Researcher: The target is the FR47-like protein from Actinocrispum wychmicini, and the sequence may be one domain of it.

Target: MVTCVNNVTLAGPDQWSAYREIRIAALTDSPEAFGSTLDRELGLAEAEWRRRLADSHTFFGHRDGKLQAIATGITLPDGDGELVGVWTHPSARGTGLSAEVVGAVVTWAQDHDLTLWAMVASTNPAAERFYAKLGFRRSGITTPNPHHPDSDDHRLVLDRR

Starting nanobody, numbered sequentially along the chain: QVQLVESGGGSVQPGESLRLSCQASGRDSGLELMAWYRQAPGKQRELVARIAEYGRILYGDSAWGRFTISRDNTRNTVYLQMTSLNVEDTAVYYCNGAPDYEWLSSEDDYYWGRGTQVTVSS

Co-folded model of the target and the binder:
């Protein structure tokens, strides 16, 4: 009997090549969900990829040994954290892997006593429901979506308690 | 390394306007994210506004509806247009920049200006 196994780890710089591959897949699949672009990331050298993993709290989600999900926690200049770079390969959606990898960022923020922010487009109610299950709520802060000018992005917050 | 230089601060009366600017210079002075933070005496530093290289903007609670952030990527300059100023806006305003937004983990990843004083008093 084969049982599917999810595994979440903090990524290190030596995993840069795998990280590059999943970032490119994410930007190809969901270009509007990220602050970066495919063209920008295709131009980055190995040293820049290694620095990204050394300089951030990026978590890898593996399912049956295959890297299929990522999420990153960053620190903001005002002392809060922000959840960025969230993506799960379509074949691993609905398996709990997304919740586990984002949960690792949430744990990181709680361990460091950080308020944790995230952004979600109003055009993506499934993502908002996903974040709500993890305890995020709308902060009331919005900004216009640069790709859909008739809609807003919502800033979500997870209080550090 | 990047240097950020603010200008445009000063003393004004309630209801007046100011325009702050901040120019990035030095090697690799194109910054993915530029922002304004402020700190009033006895308060924590707070976000006023941030703007990404390709246009995504976020305003802090205190700035919404009164302040406008913009940037000129050809001059590596960010602006803060402040209108309807009140006494609570008195603070040192700091320019802030980050070259690689989604992979920041320490204060060393950010650049800061020295700050410019804004004083609102009658």
């Amino acid at each position: 009997m084969v049982t599917c196994v999810n595994n979440v780890t903090l990524a290190g710089p030596d995993q840069w090549s795998a990280y590059r591959e999943i970032r490119i897949a994410a930007l190809t699949d969901s270009p509007e969900a990220f602050g970066s672009t495919l063209d920008r990331e295709l131009g980055l050298a190995e040293a820049e990829w290694r620095r990204r993993l050394a300089d951030s709290h990026t978590f890898f989600g593996h399912r049956d040994g295959k890297l299929q999900a990522i999420a990153t926690g960053i620190t903001l200049p005002d002392g809060d954290g922000e959840l960025v770079g969230v993506w799960t390969h379509p074949s691993a959606r609905g398996t709990g892997l997304s919740a586990e990898v984002v949960g690792a960022v949430v744990t990181w923020a709680q361990d460091h006593d950080l308020t944790l922010w995230a952004m979600v487009a109003s055009t993506n109610p499934a993502a908002e429901r996903f974040y709500a299950k993890l305890g995020f709520r709308r902060s009331g802060i919005t900004t216009p979506n640069p790709h859909h000018p008739d809609s807003d992005d919502h800033r979500l917050v997870l209080d550090r308690r | 390394q990047v240097q950020l230089v603010e200008s445009g601060g000063g003393s004004v009366q309630p209801g007046e306007s100011l325009r702050l600017s901040c120019q990035a210079s030095g090697r690799d002075s194109g910054l993915e994210l530029m922002a304004w933070y402020r700190q009033a005496p006895g308060k924590q530093r707070e976000l006023v506004a941030r703007i990404a290289e390709y246009g995504r903007i976020l305003y802090g609670d205190s700035a919404w509806g009164r302040f406008t952030i913009s940037r000129d990527n050809t001059r590596n300059t960010v602006y803060l247009q402040m209108t309807s100023l009140n006494v609570e806006d008195t603070a040192v305003y700091y320019c802030n920049g980050a070259p690689d937004y989604e992979w920041l983990s320490s204060e060393d990843d950010y650049y800061w200006g020295r700050g410019t004083q804004v004083t609102v008093s009658s």

Every structure and outcome discussed here is a computer prediction, not a laboratory measurement.

Researcher: The starting nanobody is the current lead. The first variant makes two edits in its third binding loop, CDR3: Tyr101→Ile and Trp103→Leu. What happens?

Modeller: It scores far below the current lead. In the lead, binder Tyr101 rests on Ile74 and Val84, on the target's strands, and hydrogen-bonds to Glu82. Binder Trp103 covers Tyr19, Arg23, Arg52 and Ser56 and hydrogen-bonds to Tyr19. The variant's interface isn't predicted confidently enough to read new contacts. Both edits give up an aromatic ring and a polar group, but the pair can't show which loss matters, or whether it is the combination. The starting design stays the lead.

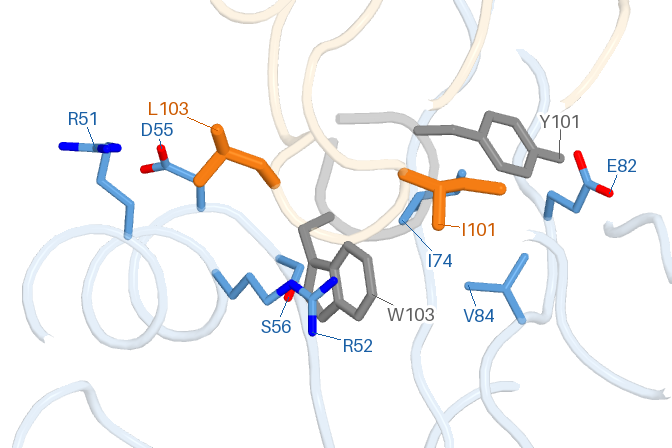
Trp103→Leu and Tyr101→Ile near target residues Arg51, Arg52, Asp55, Ser56, Ile74, Glu82 and Val84, with the old side chains gray, the new ones orange and the target's residues blue. In every panel, a dashed line is a polar contact in that particular model; the description keeps to bonds found in a majority of the models.

Researcher: The next variant has Ala52→Leu and Leu58→Val in the second loop, CDR2, with Tyr101→Ile again in CDR3. Does this combination do any better?

Modeller: Yes, it comes out ahead in the prediction and becomes the current lead, so all three edits are carried forward. Ala52 has no steady contact with the target, whereas Leu52 rests on Gly35. Val58 keeps Leu58's contact with Arg155 and adds Met119. Ile101 still meets Ile74 but gives up Val84 and the hydrogen bond to Glu82. Nearby, binder Arg50 is no longer crowded by the like charge of target Arg155, and it keeps its salt bridge to Glu82. Added nonpolar contact from CDR2 probably helps, but three edits arrive together and none can be credited alone. The same isoleucine sits in the losing first variant, so its effect may depend on its company.

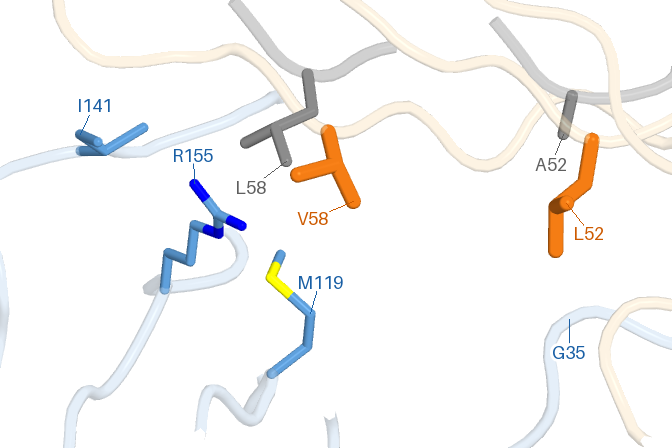
Leu58→Val and Ala52→Leu near target residues Gly35, Met119, Ile141 and Arg155.

Researcher: Now Tyr54→Asp in CDR2 and Trp103→Phe in CDR3. What do these do?

Modeller: The variant is predicted to weaken binding by a large margin. In the current lead, Tyr54 lies on Thr37 and Arg40, and Trp103 has settled against Glu48, Arg51 and Arg52 on a target helix. Neither replacement has a contact that can be read with confidence. Asp54 swaps an aromatic surface for a small charged group, while Phe103 stays aromatic but is smaller and lacks tryptophan's polar NH. Either might be responsible, and the prediction doesn't separate them. The lead is unchanged.

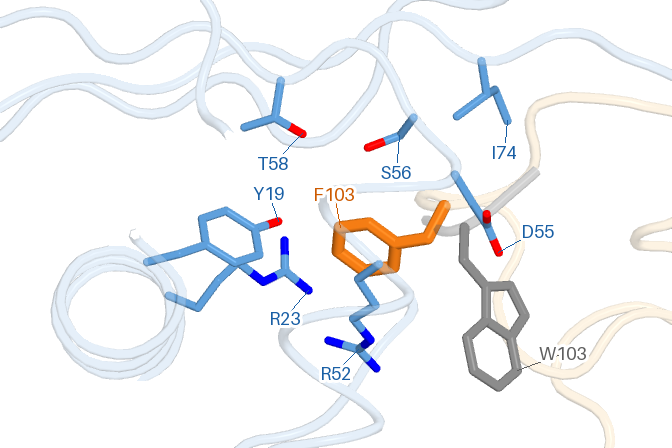
Trp103→Phe near target residues Tyr19, Arg23, Arg52, Asp55, Ser56, Thr58 and Ile74.

Researcher: What about Glu32→Gln in the first loop, CDR1, together with Leu52→Gly and Leu104→Tyr?

Modeller: This one scores level with the current lead, which therefore stays. Binder Glu32 forms a salt bridge with Arg40; Gln32 instead hydrogen-bonds to the backbone of Gly35. Gly52 loses Leu52's contact with Gly35. Leu104 rests on Ile74 and pairs backbone to backbone with Thr75, while Tyr104 moves to Pro77. Elsewhere, Asp100 loses its salt bridge to Arg40 and ends up near the like charge of target Glu41, but the backbones of Leu47 and Ile57 gain hydrogen bonds to Asp78 and Thr143. The likeliest reading is that gains and losses offset each other, which doesn't make each edit harmless by itself.

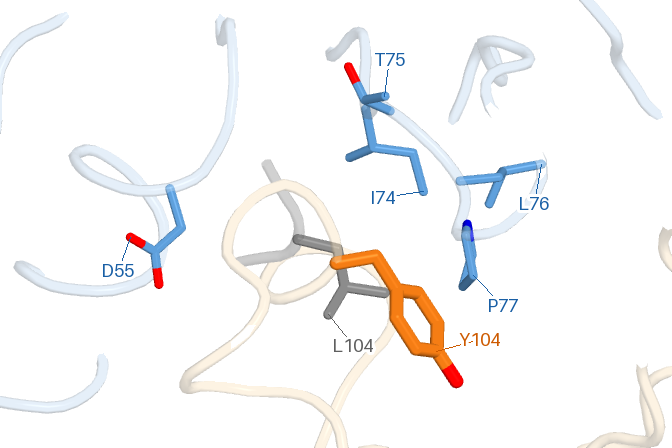
Leu104→Tyr near target residues Asp55, Ile74, Thr75, Leu76 and Pro77.

Researcher: Next come Ile57→Tyr in CDR2 and Ser105→Arg in CDR3. Can the interface accept two larger side chains?

Modeller: Not in this pairing: the modelled interface deteriorates badly. Ile57 makes only light contact with Met119 and Thr143. Ser105 is more involved, sitting against Asp55, hydrogen-bonding to that residue's backbone and pairing with it backbone to backbone. No dependable contacts can be read for Tyr57 or Arg105. Arginine is much larger than serine, so crowding at Asp55 is a plausible cause, though the tyrosine could contribute. The current lead is kept.

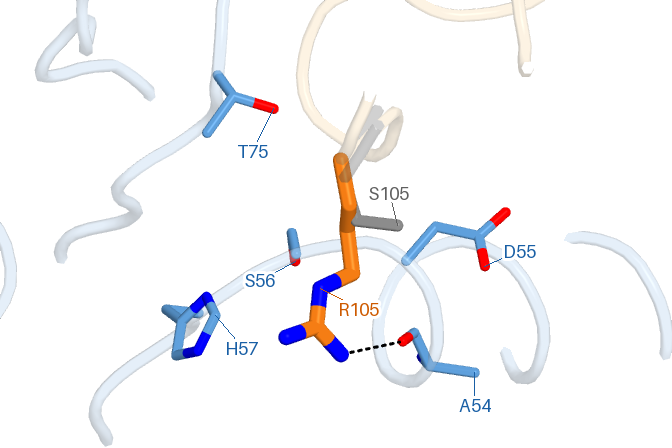
Ser105→Arg near target residues Ala54, Asp55, Ser56, His57 and Thr75.

Researcher: Leu104→Phe is tried alone. How does phenylalanine compare with leucine there?

Modeller: It falls far behind in the prediction, and here the single edit is responsible. Leu104 touches Ile74 and shares a backbone hydrogen bond with Thr75. Phe104 shifts to Leu76 and that bond disappears. The change spreads: Tyr54 leaves Arg40, Trp64 leaves Thr142, Glu102 loses its hydrogen bond to Tyr19, and Arg50 again sits near the like charge of Arg155. A larger ring may disturb the loop, but the variant with Tyr104 holds level alongside two other edits, so size alone doesn't explain the drop. Leu104 remains in the lead.

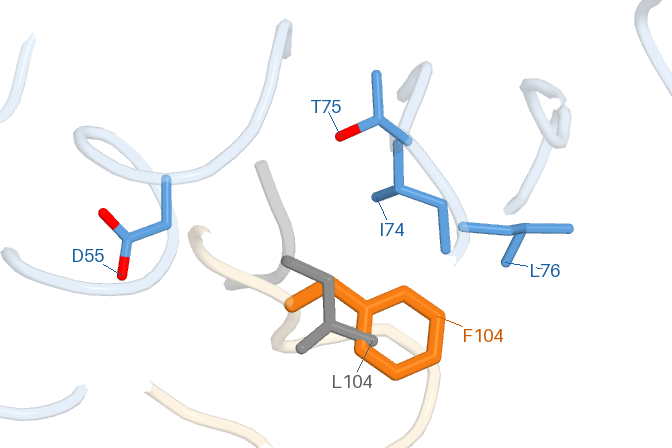
Leu104→Phe near target residues Asp55, Ile74, Thr75 and Leu76.

Researcher: Three edits in CDR2 follow: Arg50→His, Leu52→Ser and Tyr59→Gln. What is the effect?

Modeller: Affinity is expected to be greatly reduced. In the current lead, Arg50 forms a salt bridge with Glu82, Leu52 rests on Gly35, and Tyr59 lies against Thr143. The variant's own contacts are too uncertain to describe. Histidine is often uncharged near neutral pH, so a weaker pairing with Glu82 is one possible reason. The edits also remove a nonpolar side chain and an aromatic one, and the result can't be divided among the three. None is carried forward.

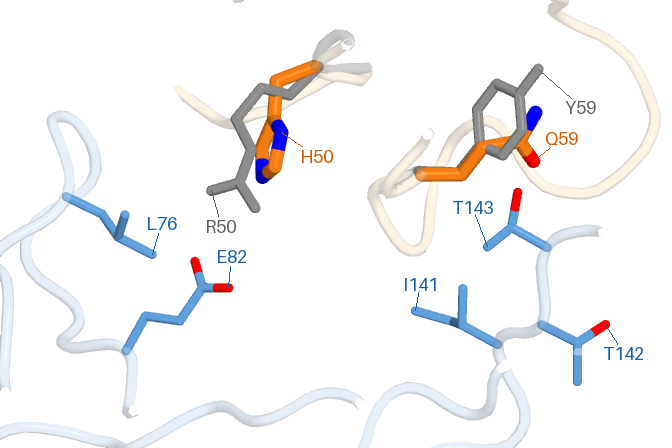
Tyr59→Gln and Arg50→His near target residues Leu76, Glu82, Ile141, Thr142 and Thr143, with the variant laid onto the earlier design's pose.

Researcher: Arg50 changes again in the next variant, this time as Arg50→Asn, joined by Glu102→Thr in CDR3. Does it hold?

Modeller: No, the variant scores far below the current lead. Arg50 loses the positive charge that pairs with Glu82. Glu102 is also busy in the lead: it forms a salt bridge with Arg23, hydrogen-bonds to Tyr19, lies against Arg52, and uses its backbone to hydrogen-bond to Ser56. The replacements have no reliable predicted contacts. Asparagine can't restore the charge pairing with Glu82, which may account for part of the fall, but threonine's share is unknown. The lead keeps both original residues.

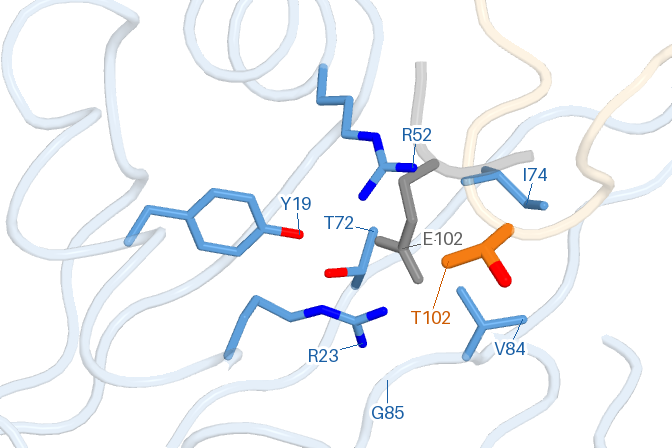
Glu102→Thr near target residues Tyr19, Arg23, Arg52, Thr72, Ile74, Val84 and Gly85.

Researcher: Now three CDR3 edits: Asp100→Ser, Leu104→Pro and Tyr110→Phe. How does the loop cope?

Modeller: Poorly; the variant is predicted to weaken binding by a wide margin. Asp100 bridges to two target arginines, Arg40 and Arg52, whereas Ser100 only grazes Arg52. Pro104 meets Asp55 but loses Leu104's contact with Ile74 and its backbone bond to Thr75. Phe110 stays on Pro77 without Tyr110's hydrogen bond to the backbone of Thr75. Neighbours suffer too: Pro99 loses a backbone hydrogen bond to Arg40, and Ile101 no longer meets Ile74. Uncharged serine can't form salt bridges with those arginines, a likely contributor, though the three edits remain entangled. The current lead stands.

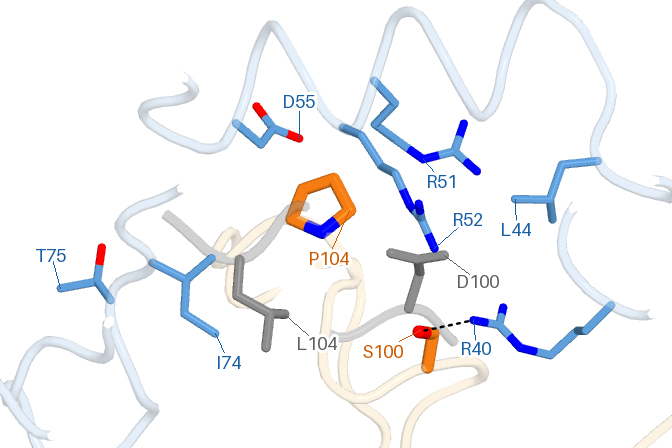
Leu104→Pro and Asp100→Ser near target residues Arg40, Leu44, Arg51, Arg52, Asp55, Ile74 and Thr75.

Researcher: Tyr59→Asp is a single edit in CDR2. Is that tyrosine important?

Modeller: The prediction says so: the variant comes out far behind. Tyr59 lies against Thr143 in the current lead, and no trustworthy contact is predicted for Asp59. Aspartate is small and charged, so it probably can't replace the aromatic surface. Because nothing else changes, the loss belongs to this substitution. Tyr59 stays.

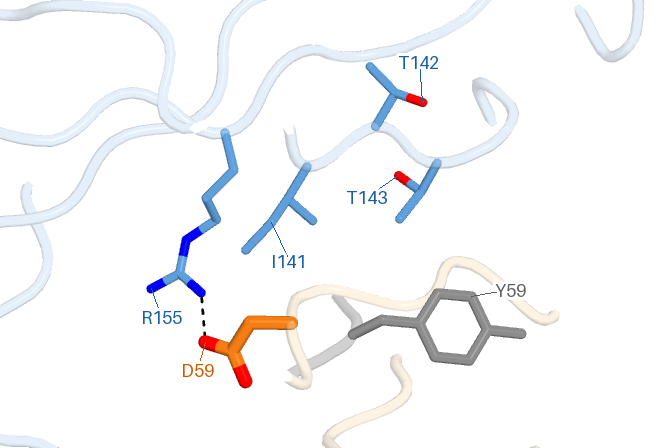
Tyr59→Asp near target residues Ile141, Thr142, Thr143 and Arg155.

Researcher: Next are Glu32→Arg in CDR1 and Arg56→Leu in CDR2. What becomes of the charged contacts?

Modeller: The modelled interface deteriorates sharply, and the new contacts can't be read. Binder Glu32 normally pairs with target Arg40. Binder Arg56 forms a salt bridge with Asp153 and hydrogen-bonds to the backbone of the target's own Glu32. Arg32 would bring a positive charge towards a positive Arg40, and Leu56 can't make a salt bridge. Both changes run against the local charges, so either or both may explain the result. The lead retains the original pair.

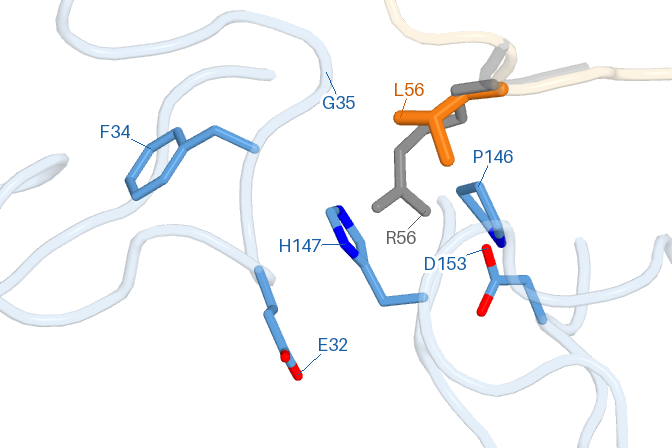
Arg56→Leu near target residues Glu32, Phe34, Gly35, Pro146, His147 and Asp153, with the variant laid onto the earlier design's pose.

Researcher: What if position 32 becomes neutral, with Glu32→Thr, while Gly55→Glu is made in CDR2?

Modeller: The variant scores below the current lead, a plain loss rather than a large one. Thr32 only brushes Arg40 and has no salt bridge. Glu55 makes the same slight contact with Pro146 that Gly55 does. Elsewhere, Tyr54 leaves Arg40 and Glu102 loses its hydrogen bond to Tyr19, though Arg45 gains contact with Pro77. Losing the charge pair at Arg40 is a reasonable explanation. The earlier Gln32 also lacks that pair, but it gains a hydrogen bond to Gly35 that threonine doesn't. Glu55 can't be ruled out as a factor, and the lead doesn't change.

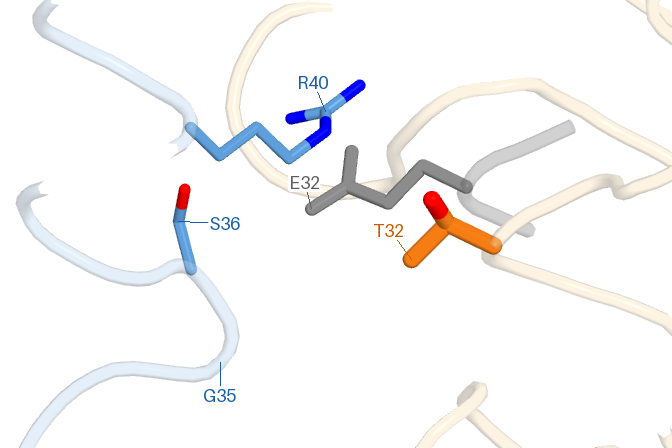
Glu32→Thr near target residues Gly35, Ser36 and Arg40.

Researcher: Glu102→Tyr is tried alone. It removes a salt bridge, so what replaces it?

Modeller: An aromatic contact does, and the variant scores above the current lead. Glu102's salt bridge with Arg23 and hydrogen bond to Tyr19 are gone. Tyr102 instead hydrogen-bonds to Arg23 and spreads over Arg23, Arg52, Thr72 and Val84. Ser105 loses its backbone pairing with Asp55, yet the balance is favorable. The tyrosine's broader contact probably outweighs the lost charge pair. As the only edit, it earns the predicted gain, and it is carried forward in the new lead.

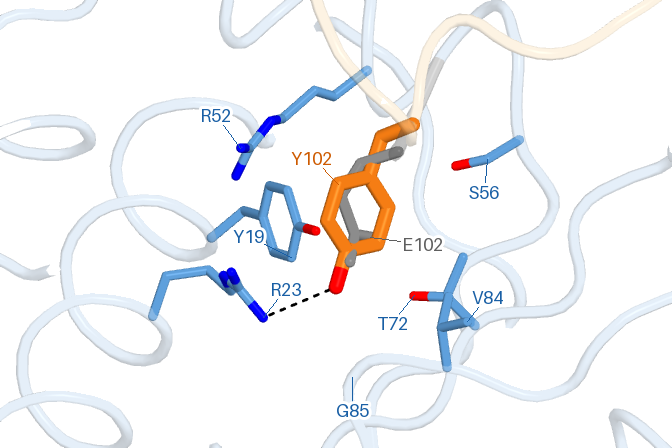
Glu102→Tyr near target residues Tyr19, Arg23, Arg52, Ser56, Thr72, Val84 and Gly85.

Researcher: On that lead, Trp103→Leu returns, now with Tyr110→Asn. Does leucine fare differently here?

Modeller: It does: this variant is predicted to strengthen binding and becomes the current lead. Trp103 lies on Arg51 and Arg52, while the smaller Leu103 sits on Arg51 and Asp55. Asn110 only skims Pro77 and loses Tyr110's hydrogen bond to the backbone of Thr75. Nearby residues compensate, with Arg45 and Leu104 now meeting Pro77 and Ser105 hydrogen-bonding to Thr75's backbone. Smaller side chains may let the loop settle more favorably, but that is an inference about the pair, not about either edit. Both are carried forward.

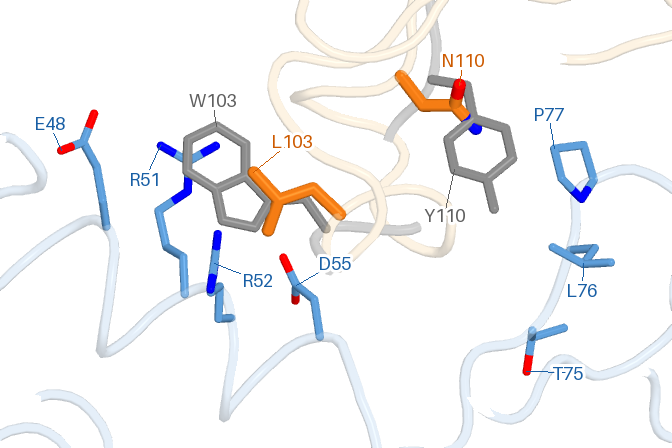
Trp103→Leu and Tyr110→Asn near target residues Glu48, Arg51, Arg52, Asp55, Thr75, Leu76 and Pro77.

Researcher: Next, Tyr54→Asn in CDR2 is paired with Glu107→Pro in CDR3. Does either matter?

Modeller: Together they leave the prediction essentially unchanged, so the current lead remains. Tyr54 rests on Thr37, whereas Asn54 lies on Gly35 and hydrogen-bonds to its backbone. Position 107 has no steady target contact before or after the edit. A polar contact seems to replace an aromatic one at little cost.

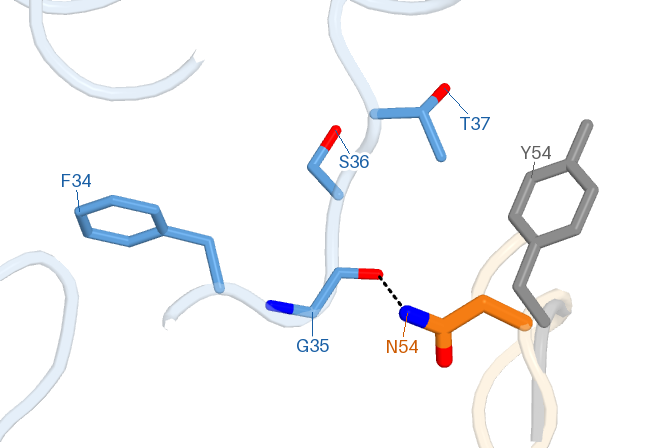
Tyr54→Asn near target residues Phe34, Gly35, Ser36 and Thr37.

Researcher: And Tyr54→Asn without the proline?

Modeller: The result is again about even with the current lead, which is kept. Asn54 still contacts Gly35, and its side chain hydrogen-bonds to the backbones of Phe34 and Gly35. That supports the same trade: contact with Thr37 is exchanged for polar contact nearby, with no clear net gain.

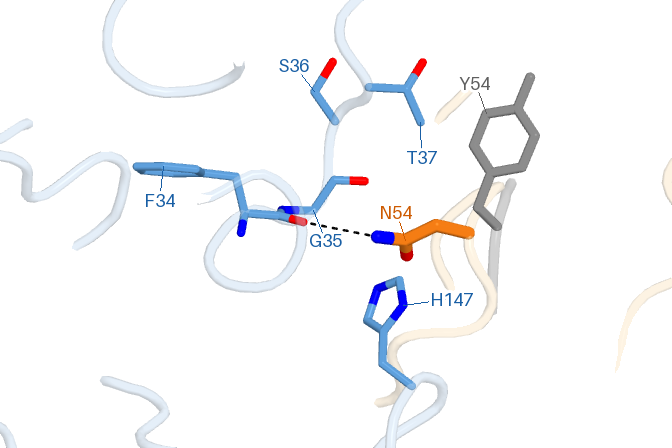
Tyr54→Asn near target residues Phe34, Gly35, Ser36, Thr37 and His147.

Researcher: Ile57→Met is another single edit in CDR2. Does a longer nonpolar side chain help?

Modeller: It makes no real difference. Ile57 lightly touches Met119 and Thr143; Met57 does the same and adds a light touch on Pro144. Both side chains are nonpolar and both contacts are weak, which fits the flat result. The current lead keeps isoleucine.

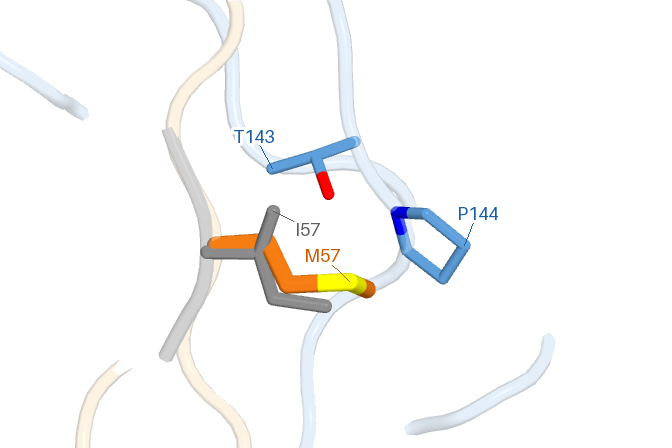
Ile57→Met near target residues Thr143 and Pro144.

Researcher: Consider three aromatic replacements: Leu52→Tyr, Arg56→Phe and Tyr102→Phe. Does more aromatic surface pay off?

Modeller: Not here; the variant comes out behind in the prediction. Tyr52 stays on Gly35, as Leu52 does. Phe56 gains contact with Phe34, Gly35, Pro146 and His147 but gives up Arg56's salt bridge to Asp153 and hydrogen bond to the backbone of target Glu32. Phe102 covers the same residues as Tyr102 but loses the hydrogen bond to Arg23. Lost polar contacts probably outweigh the added surface, although the separate effects are unknown. The lead is unchanged.

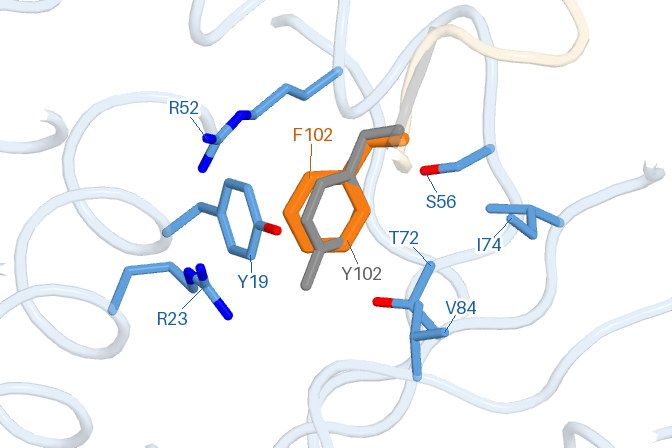
Tyr102→Phe near target residues Tyr19, Arg23, Arg52, Ser56, Thr72, Ile74 and Val84.

Researcher: Which design finishes as the overall best?

Modeller: It is the lead carrying Ala52→Leu, Leu58→Val, Tyr101→Ile, Glu102→Tyr, Trp103→Leu and Tyr110→Asn. It is predicted to be a large improvement on the starting nanobody.

Final design: QVQLVESGGGSVQPGESLRLSCQASGRDSGLELMAWYRQAPGKQRELVARILEYGRIVYGDSAWGRFTISRDNTRNTVYLQMTSLNVEDTAVYYCNGAPDIYLLSSEDDNYWGRGTQVTVSS

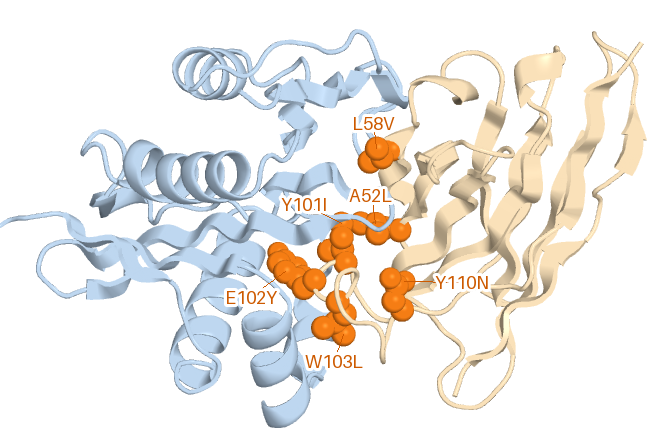
The whole final complex, with the target pale blue, the binder pale orange and the side chains that differ from the start shown as orange spheres.

Researcher: What, then, does this target want from a binder?

Modeller: The predictions favor charges that match the target's own. Negative side chains at binder positions 32 and 100 suit Arg40 and Arg52, while arginines at 50 and 56 suit Glu82 and Asp153. Variants that remove these charges mostly lose, but always with other edits present, and Gln32 appears in one that holds level. Reversing the charge at 32 is best avoided.

The clearest single-edit lessons are at three positions. Position 102 favors tyrosine, which covers Arg23, Arg52, Thr72 and Val84 and keeps a hydrogen bond. Position 59 favors tyrosine over aspartate. Position 104 favors leucine over phenylalanine, while tyrosine there remains an open question.

Small nonpolar side chains at 52, 58, 101 and 103 belong to the best design, but their separate contributions aren't known. Ile101 and Leu103 lose badly together in the starting design yet coexist in the final one, so their value seems to depend on the surrounding residues. Ser105 is worth keeping near Asp55, since the variant with arginine there does poorly, though it also changes position 57. Positions 54 and 57 look more tolerant: asparagine and methionine, respectively, cost little there. Above all, the predictions caution against trading a well-matched polar contact for extra surface without checking what the neighbours lose.